Nanobody design against the sulfur carrier subunit of molybdopterin synthase

A glutamine on the face of a helix is the landmark of this site on the bacterial sulfur carrier subunit of molybdopterin synthase. Acidic and hydrophobic side chains surround it, with a strand on one side and a basic patch on the other. All structures and binding effects here are computational predictions that experiments would still have to confirm.

Target sequence: MRSRNMMVITAKFFATFREVVGTNNLEMHVDRRAVVSNIIDVLEQQYPAFEGRLRKLALVAVNETYVQRQQKLQPKDVVAFFPPVSGG

Starting nanobody: QVQLQESGGGLVQPGGSLRLSCAASGRSISNYNASWFRQAPGKEREFVAVAFSDGGLTFYADSVQGRFTVSRDDAKNTVYLQMNSLKPEDTAVYYCAIARRRRGDKLETYWGQGTQVTVSA

This is the structural model for those sequences.
Amino acid sequence: MRSRNMMVITAKFFATFREVVGTNNLEMHVDRRAVVSNIIDVLEQQYPAFEGRLRKLALVAVNETYVQRQQKLQPKDVVAFFPPVSGG
Amino acid sequence: QVQLQESGGGLVQPGGSLRLSCAASGRSISNYNASWFRQAPGKEREFVAVAFSDGGLTFYADSVQGRFTVSRDDAKNTVYLQMNSLKPEDTAVYYCAIARRRRGDKLETYWGQGTQVTVSA
């Protein structure tokens, strides 16, 4: 077993994304090599009511800085997901 | 058509081990994320573990981290779940699933029929 290859991050959800998950934030145990797109894939599988919107539409911030989906994560990162404004 | 066949479930004592297998047919799993979910009676299906298609990355639910290991053998078109230090609360039907992003970022998911794991004295 290689549990030391894992890390904990916090996913935060805003607006309608929070309603899908039913809470503001979740702690996740993820591979230390994880990028944002990996987190999104697991969340979409875990919460099918996202219906692809987290993947397709979310604006993503890591520690309050906007990032792309390829952003590599670090232990204790806070990954925030915001729905986009209407129309765009 | 994609078909997933789970096997390896059964009755086991607390502290014991089981290895689940999920054989895929009809399509190669090489570009799919491969995952395990479980559903105990009266509960919603819950995530257990995933082996991503690239990079060999794995994620685990808090309740199984350190005890379960997901792996994949793309050459055999098979996904595995090694379950160690089993507890009565691990009793559930275990489902294999494969998923990938399609055009437009939608997650396409296929599910197996499940295999029963029962952990009791």

Residues are numbered sequentially along each chain, without an antibody numbering scheme. At the start, the nanobody's CDR1 hydrogen-bonded to target D41 and Q45, the landmark glutamine. CDR2 ran beside target D31 and covered N38 and V42, while CDR3 reached target R55 and K56. Each design was made from the current lead and compared with it. All replacements were in the binder.

1. The first replacement was T58→Y in CDR2, where threonine hydrogen-bonded through its backbone to target D31. The modelled interaction got stronger, and this design became the current lead. Tyrosine kept those bonds and also lay against target R2. Backbone bonds can survive a change of side chain, so the gain probably came from the ring's extra reach.

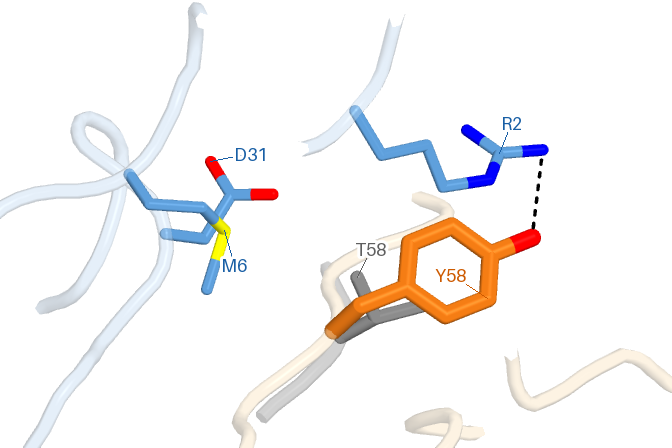
T58→Y with target R2, M6 and D31; in the close-ups, the old side chain is gray, the new one orange and target residues blue. These views use one predicted model apiece and draw its polar contacts as dashes; the description keeps to bonds found in a majority of the models.

2. F52→W changed a CDR2 ring that rested on target N38 and V42. The design ranked far lower and was dropped. No reliable bound arrangement emerged, leaving no new contacts to examine. The larger indole may not have fitted against the helix.

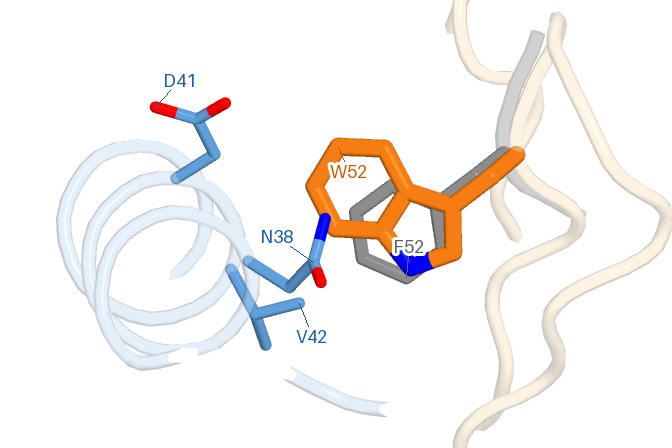
F52→W with target N38, D41 and V42.

3. In CDR1, S35→T replaced a serine that hydrogen-bonded to target Q45. The predicted effect was negative, and serine stayed. Threonine kept the bond and added packing on Q45, so the contacts did not explain the decline. Its extra methyl group may have strained the local fit.

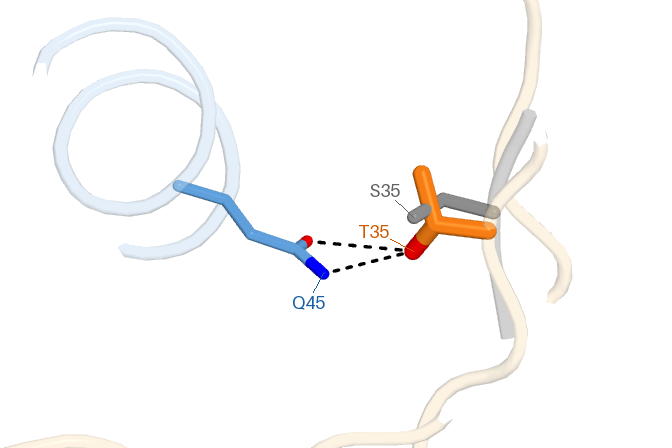
S35→T with target Q45.

4. G55→R/L107→Y altered a CDR2 glycine that grazed target R33 and a CDR3 leucine that leaned on target Q45. This design ranked higher and became the current lead. The new arginine hydrogen-bonded to the target's R33 backbone and to N38. Tyrosine bonded to target D41 and R55 and packed against D41 and E44. Both side chains offered polar groups to a polar surface, which plausibly helped, although their contributions could not be separated.

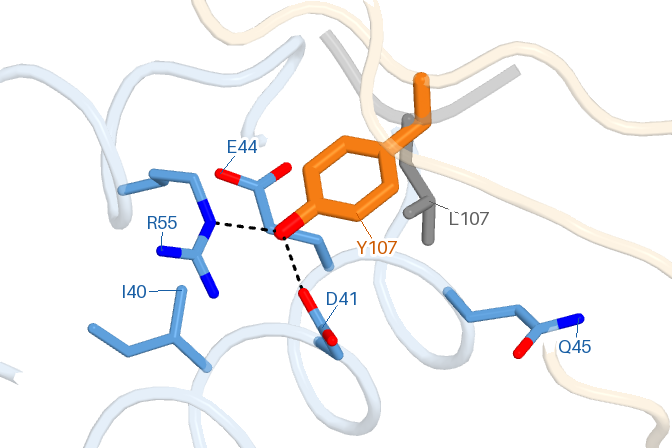
L107→Y with target I40, D41, E44, Q45 and R55.

5. F52→L/F59→Y changed two CDR2 rings. Binder F52 covered target N38 and V42, while F59 touched V30, D31, A34, N38, I39 and V42. The modelled interaction got stronger, and both replacements were carried forward. Leucine kept the N38 and V42 contacts, and tyrosine shifted toward the target strand, meeting M28, H29 and V30 as well as V42. Binder D54 gained a hydrogen bond to target N38, and V50 settled against Q45. A smaller residue at 52 may have allowed this repacking, but neither replacement was tested alone.

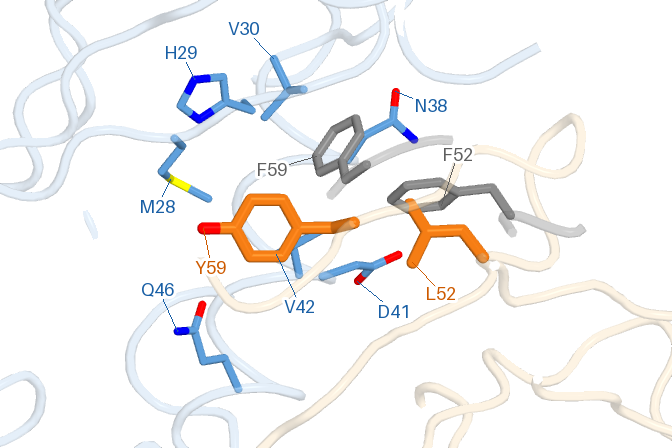
F52→L/F59→Y with target M28, H29, V30, N38, D41, V42 and Q46.

6. R55→G/A99→R removed the binder arginine bonded to target R33 and N38 and replaced a CDR3 alanine that only brushed target Q45. The design ranked lower and was set aside. Binder R99 hydrogen-bonded to the target's E44 backbone and packed on Q45 and P48. Glycine, however, hardly reached R33, and the bonds from binder D54 to target N38 and from binder Y107 to target D41 disappeared. Losing the network around N38 may have outweighed the new contacts.

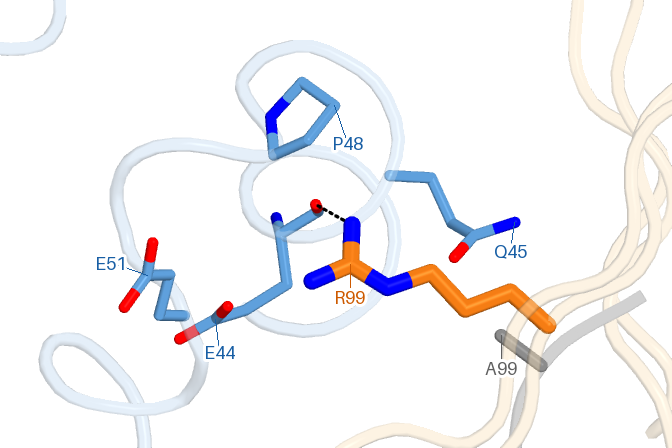
A99→R with target E44, Q45, P48 and E51.

7. N33→Q lengthened a CDR1 side chain that hydrogen-bonded to target D41 and lay against Q45. The predicted effect was strongly negative, and asparagine was retained. The complex could not be modelled with confidence. Since both residues carry an amide, the likely difficulty was the extra methylene in a confined space.

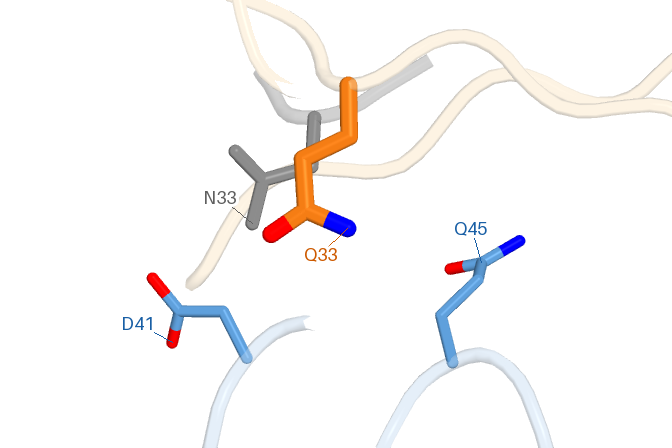
N33→Q with target D41 and Q45.

8. V50→H/Y107→K replaced a CDR2 valine touching target Q45 and the tyrosine that bonded to target D41 and R55 and rested on E44 and G52. This design ranked far lower, leaving the current lead in place. It gave no dependable docking arrangement. Histidine may have been too bulky or polar beside Q45, though this pair alone could not assign the cause.

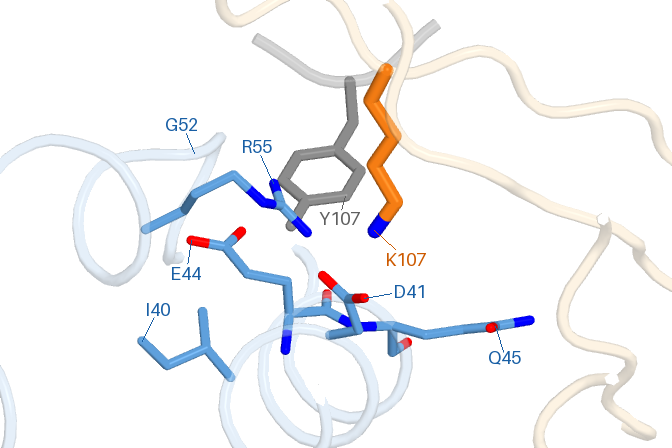
Y107→K with target I40, D41, E44, Q45, G52 and R55.

9. In CDR3, R101→Q/D105→Y changed an arginine lying against the like-charged target R55 and an aspartate touching target K56. The modelled interaction got weaker, and neither replacement was kept. Each new residue touched the same partner as before, but binder Y107 lost its bond to target R55. Removing an acid beside this basic patch may have cost more than was gained by easing the repulsion between arginines.

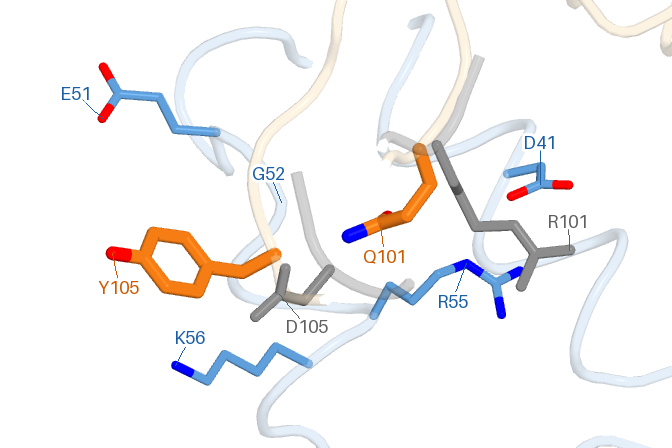
R101→Q/D105→Y with target D41, E51, G52, R55 and K56.

10. Y58→T/A99→R restored the starting threonine in place of a tyrosine that by now only skimmed target M6, and again replaced the alanine at the edge of target Q45. The predicted effect was positive, and this became the current lead. Threonine made no lasting target contact, while binder R99 bonded to the target's E44 backbone and packed on Q45. Binder L52 gained contact with target D41, although Y107 lost both its hydrogen bonds. Arginine's reach along the helix was a plausible source of the gain, but it was not isolated. The result also suggested that design 6 had suffered from the removal of binder R55.

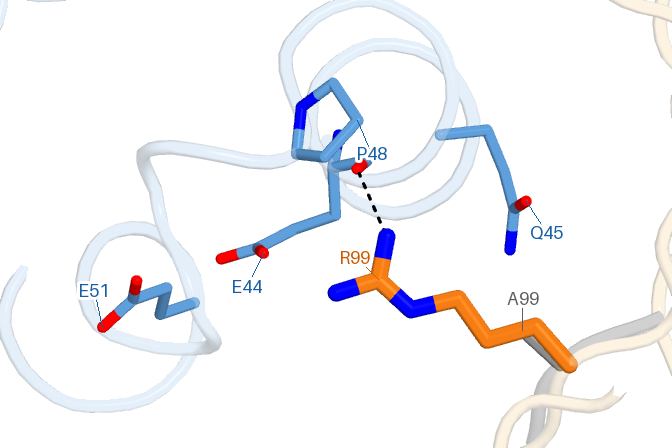
A99→R with target E44, Q45, P48 and E51.

11. L57→I/Y107→K changed a CDR2 leucine lying on target D31 and N38 and the tyrosine lying on target E44 and G52. The ranking was essentially unchanged, so the current lead stayed. Isoleucine preserved the leucine's contacts, while lysine found no stable partner. Binder N33 and S35 gained hydrogen bonds to target Q45, perhaps compensating. Tolerance of lysine here pointed to V50→H as the likelier problem in design 8, although the backgrounds differed.

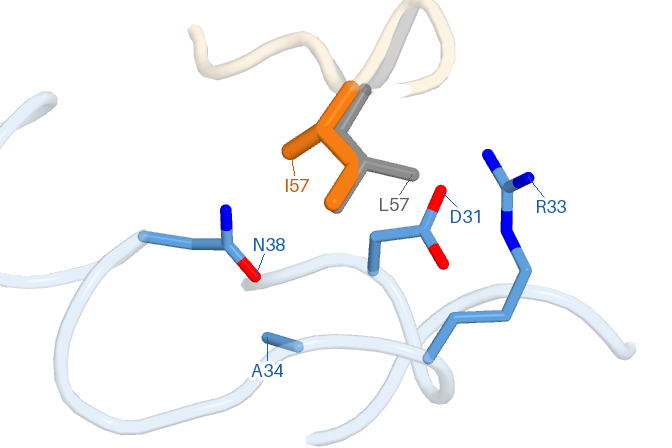
L57→I with target D31, R33, A34 and N38.

12. R101→F/D105→E replaced the arginine beside target R55 and the aspartate that now formed a salt bridge with target K56. The predicted effect was neutral, and the pair was not adopted. Phenylalanine packed on target G52 and R55, while glutamate scarcely reached K56. Relief of charge repulsion may have balanced the lost salt bridge. Unlike design 9, this pair also kept a negative charge at 105.

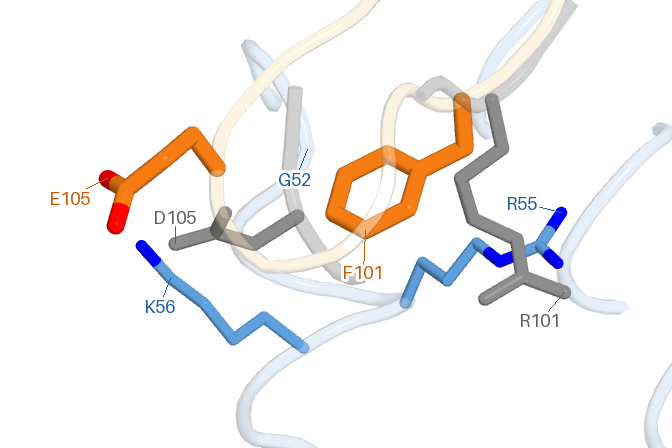
R101→F/D105→E with target G52, R55 and K56.

13. R99→Y/R101→S exchanged two CDR3 arginines, the first touching target E44 and Q45 and the second target R55. The design ranked about level with the current lead and did not displace it. Tyrosine bonded to the target's D41 backbone and packed on D41 and Q45, and serine still touched target R55. Binder N33 and S35 gained bonds to the helix as V50 and L52 each lost a contact. These exchanges apparently cancelled out.

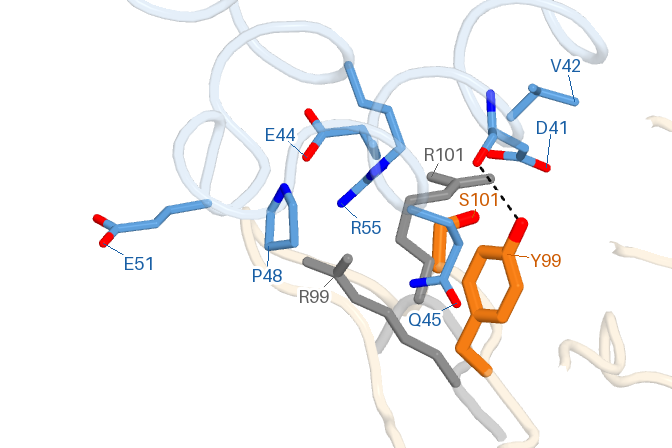
R99→Y/R101→S with target D41, V42, E44, Q45, P48, E51 and R55.

14. R99→K/Y107→N replaced the arginine bonded to the target's E44 backbone and the tyrosine resting on E44 and G52. The modelled interaction held steady, and the current lead was retained. Lysine kept the backbone bond and added a salt bridge to E44, while asparagine touched only G52. Binder R101 and D105 lost contact with the basic patch, which may have offset any benefit from the new charge pair.

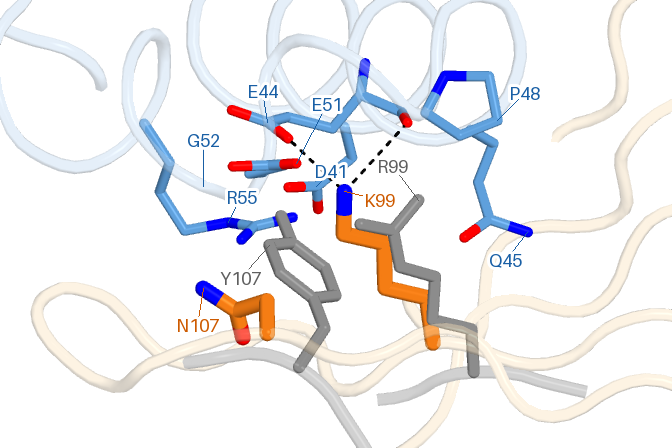
R99→K/Y107→N with target D41, E44, Q45, P48, E51, G52 and R55.

15. R99→S/G104→D shortened the arginine against target E44 and Q45 and replaced a CDR3 glycine with no regular target contact. The ranking barely moved, and neither replacement was carried forward. Serine hydrogen-bonded to target Q45, aspartate found no lasting partner, and binder Y107 regained its bond to target D41. Position 99 thus seemed able to engage the helix in several ways, without needing length or charge.

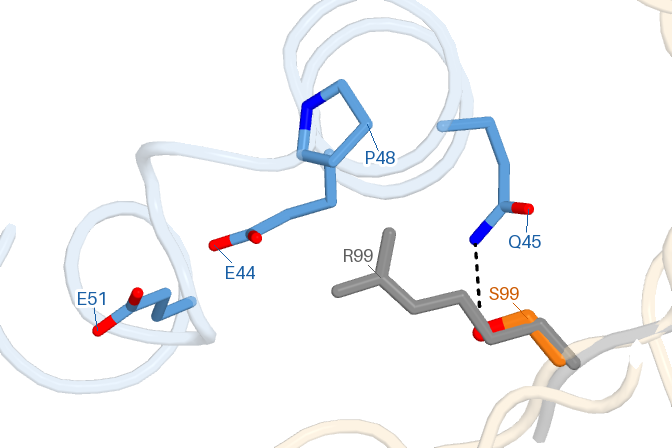
R99→S with target E44, Q45, P48 and E51.

16. N33→G/L57→Y changed the asparagine against target Q45 and the leucine against target D31 and N38. The modelled interaction got much weaker, and the design was discarded. Glycine made only glancing contact with Q45. Tyrosine spread across target D31, A34, N38 and V42, while binder L52 lost N38 and V42, and F47 lost Q45. The ring may have displaced L52, or glycine may have loosened CDR1; either could have contributed.

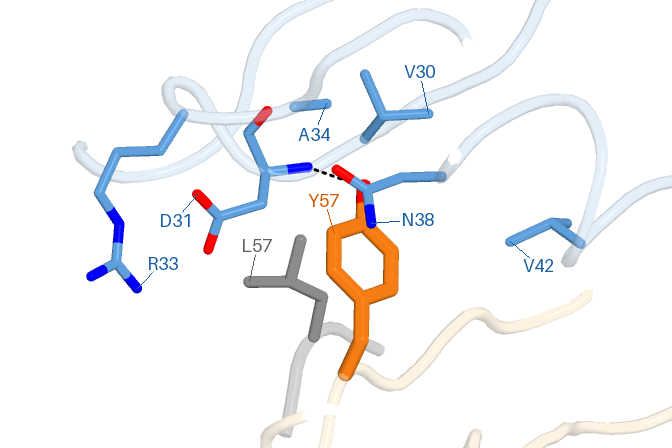
L57→Y with target V30, D31, R33, A34, N38 and V42.

Design 10 was the best overall and ranked far higher than the start, with a confidently predicted interface. It carried F52→L/G55→R/F59→Y/A99→R/L107→Y, with position 58 back at threonine.

Final nanobody: QVQLQESGGGLVQPGGSLRLSCAASGRSISNYNASWFRQAPGKEREFVAVALSDRGLTYYADSVQGRFTVSRDDAKNTVYLQMNSLKPEDTAVYYCAIRRRRRGDKYETYWGQGTQVTVSA

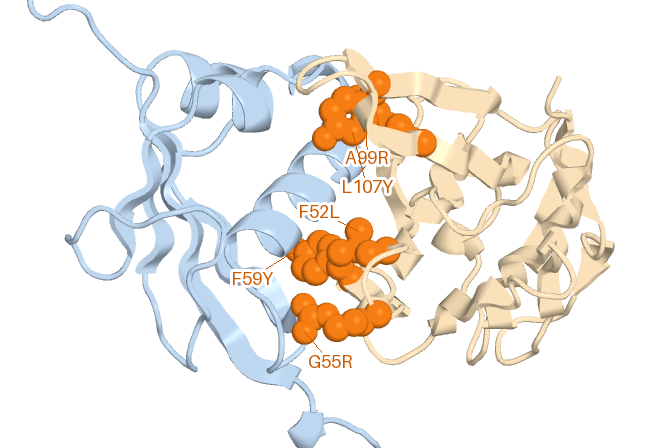
The whole final complex, with the target pale blue, the binder pale orange and side chains that differ from the start as orange spheres.

The predictions favor a close fit along the target helix from N38 to Q46. Around target Q45, they favor compact binder residues: asparagine at 33, serine at 35 and valine at 50, supported by framework F47. In CDR2 they favor leucine at 52 over target N38 and V42, leucine or isoleucine at 57, and tyrosine at 59 against the target strand. Binder D54 and R55 supply hydrogen bonds to target N38, with the arginine also reaching the R33 backbone. Several of these preferences rest on paired replacements.

CDR3 appears more permissive. The predictions favor a side chain at 99 that can hydrogen-bond to the helix and, tentatively, an acid at 105 near target K56, while 101 and 107 accept varied chemistry. They argue against tryptophan at 52, glutamine at 33 and threonine at 35. With less certainty, they also disfavor histidine at 50, tyrosine at 57 or 105, and glycine at 33 or 55.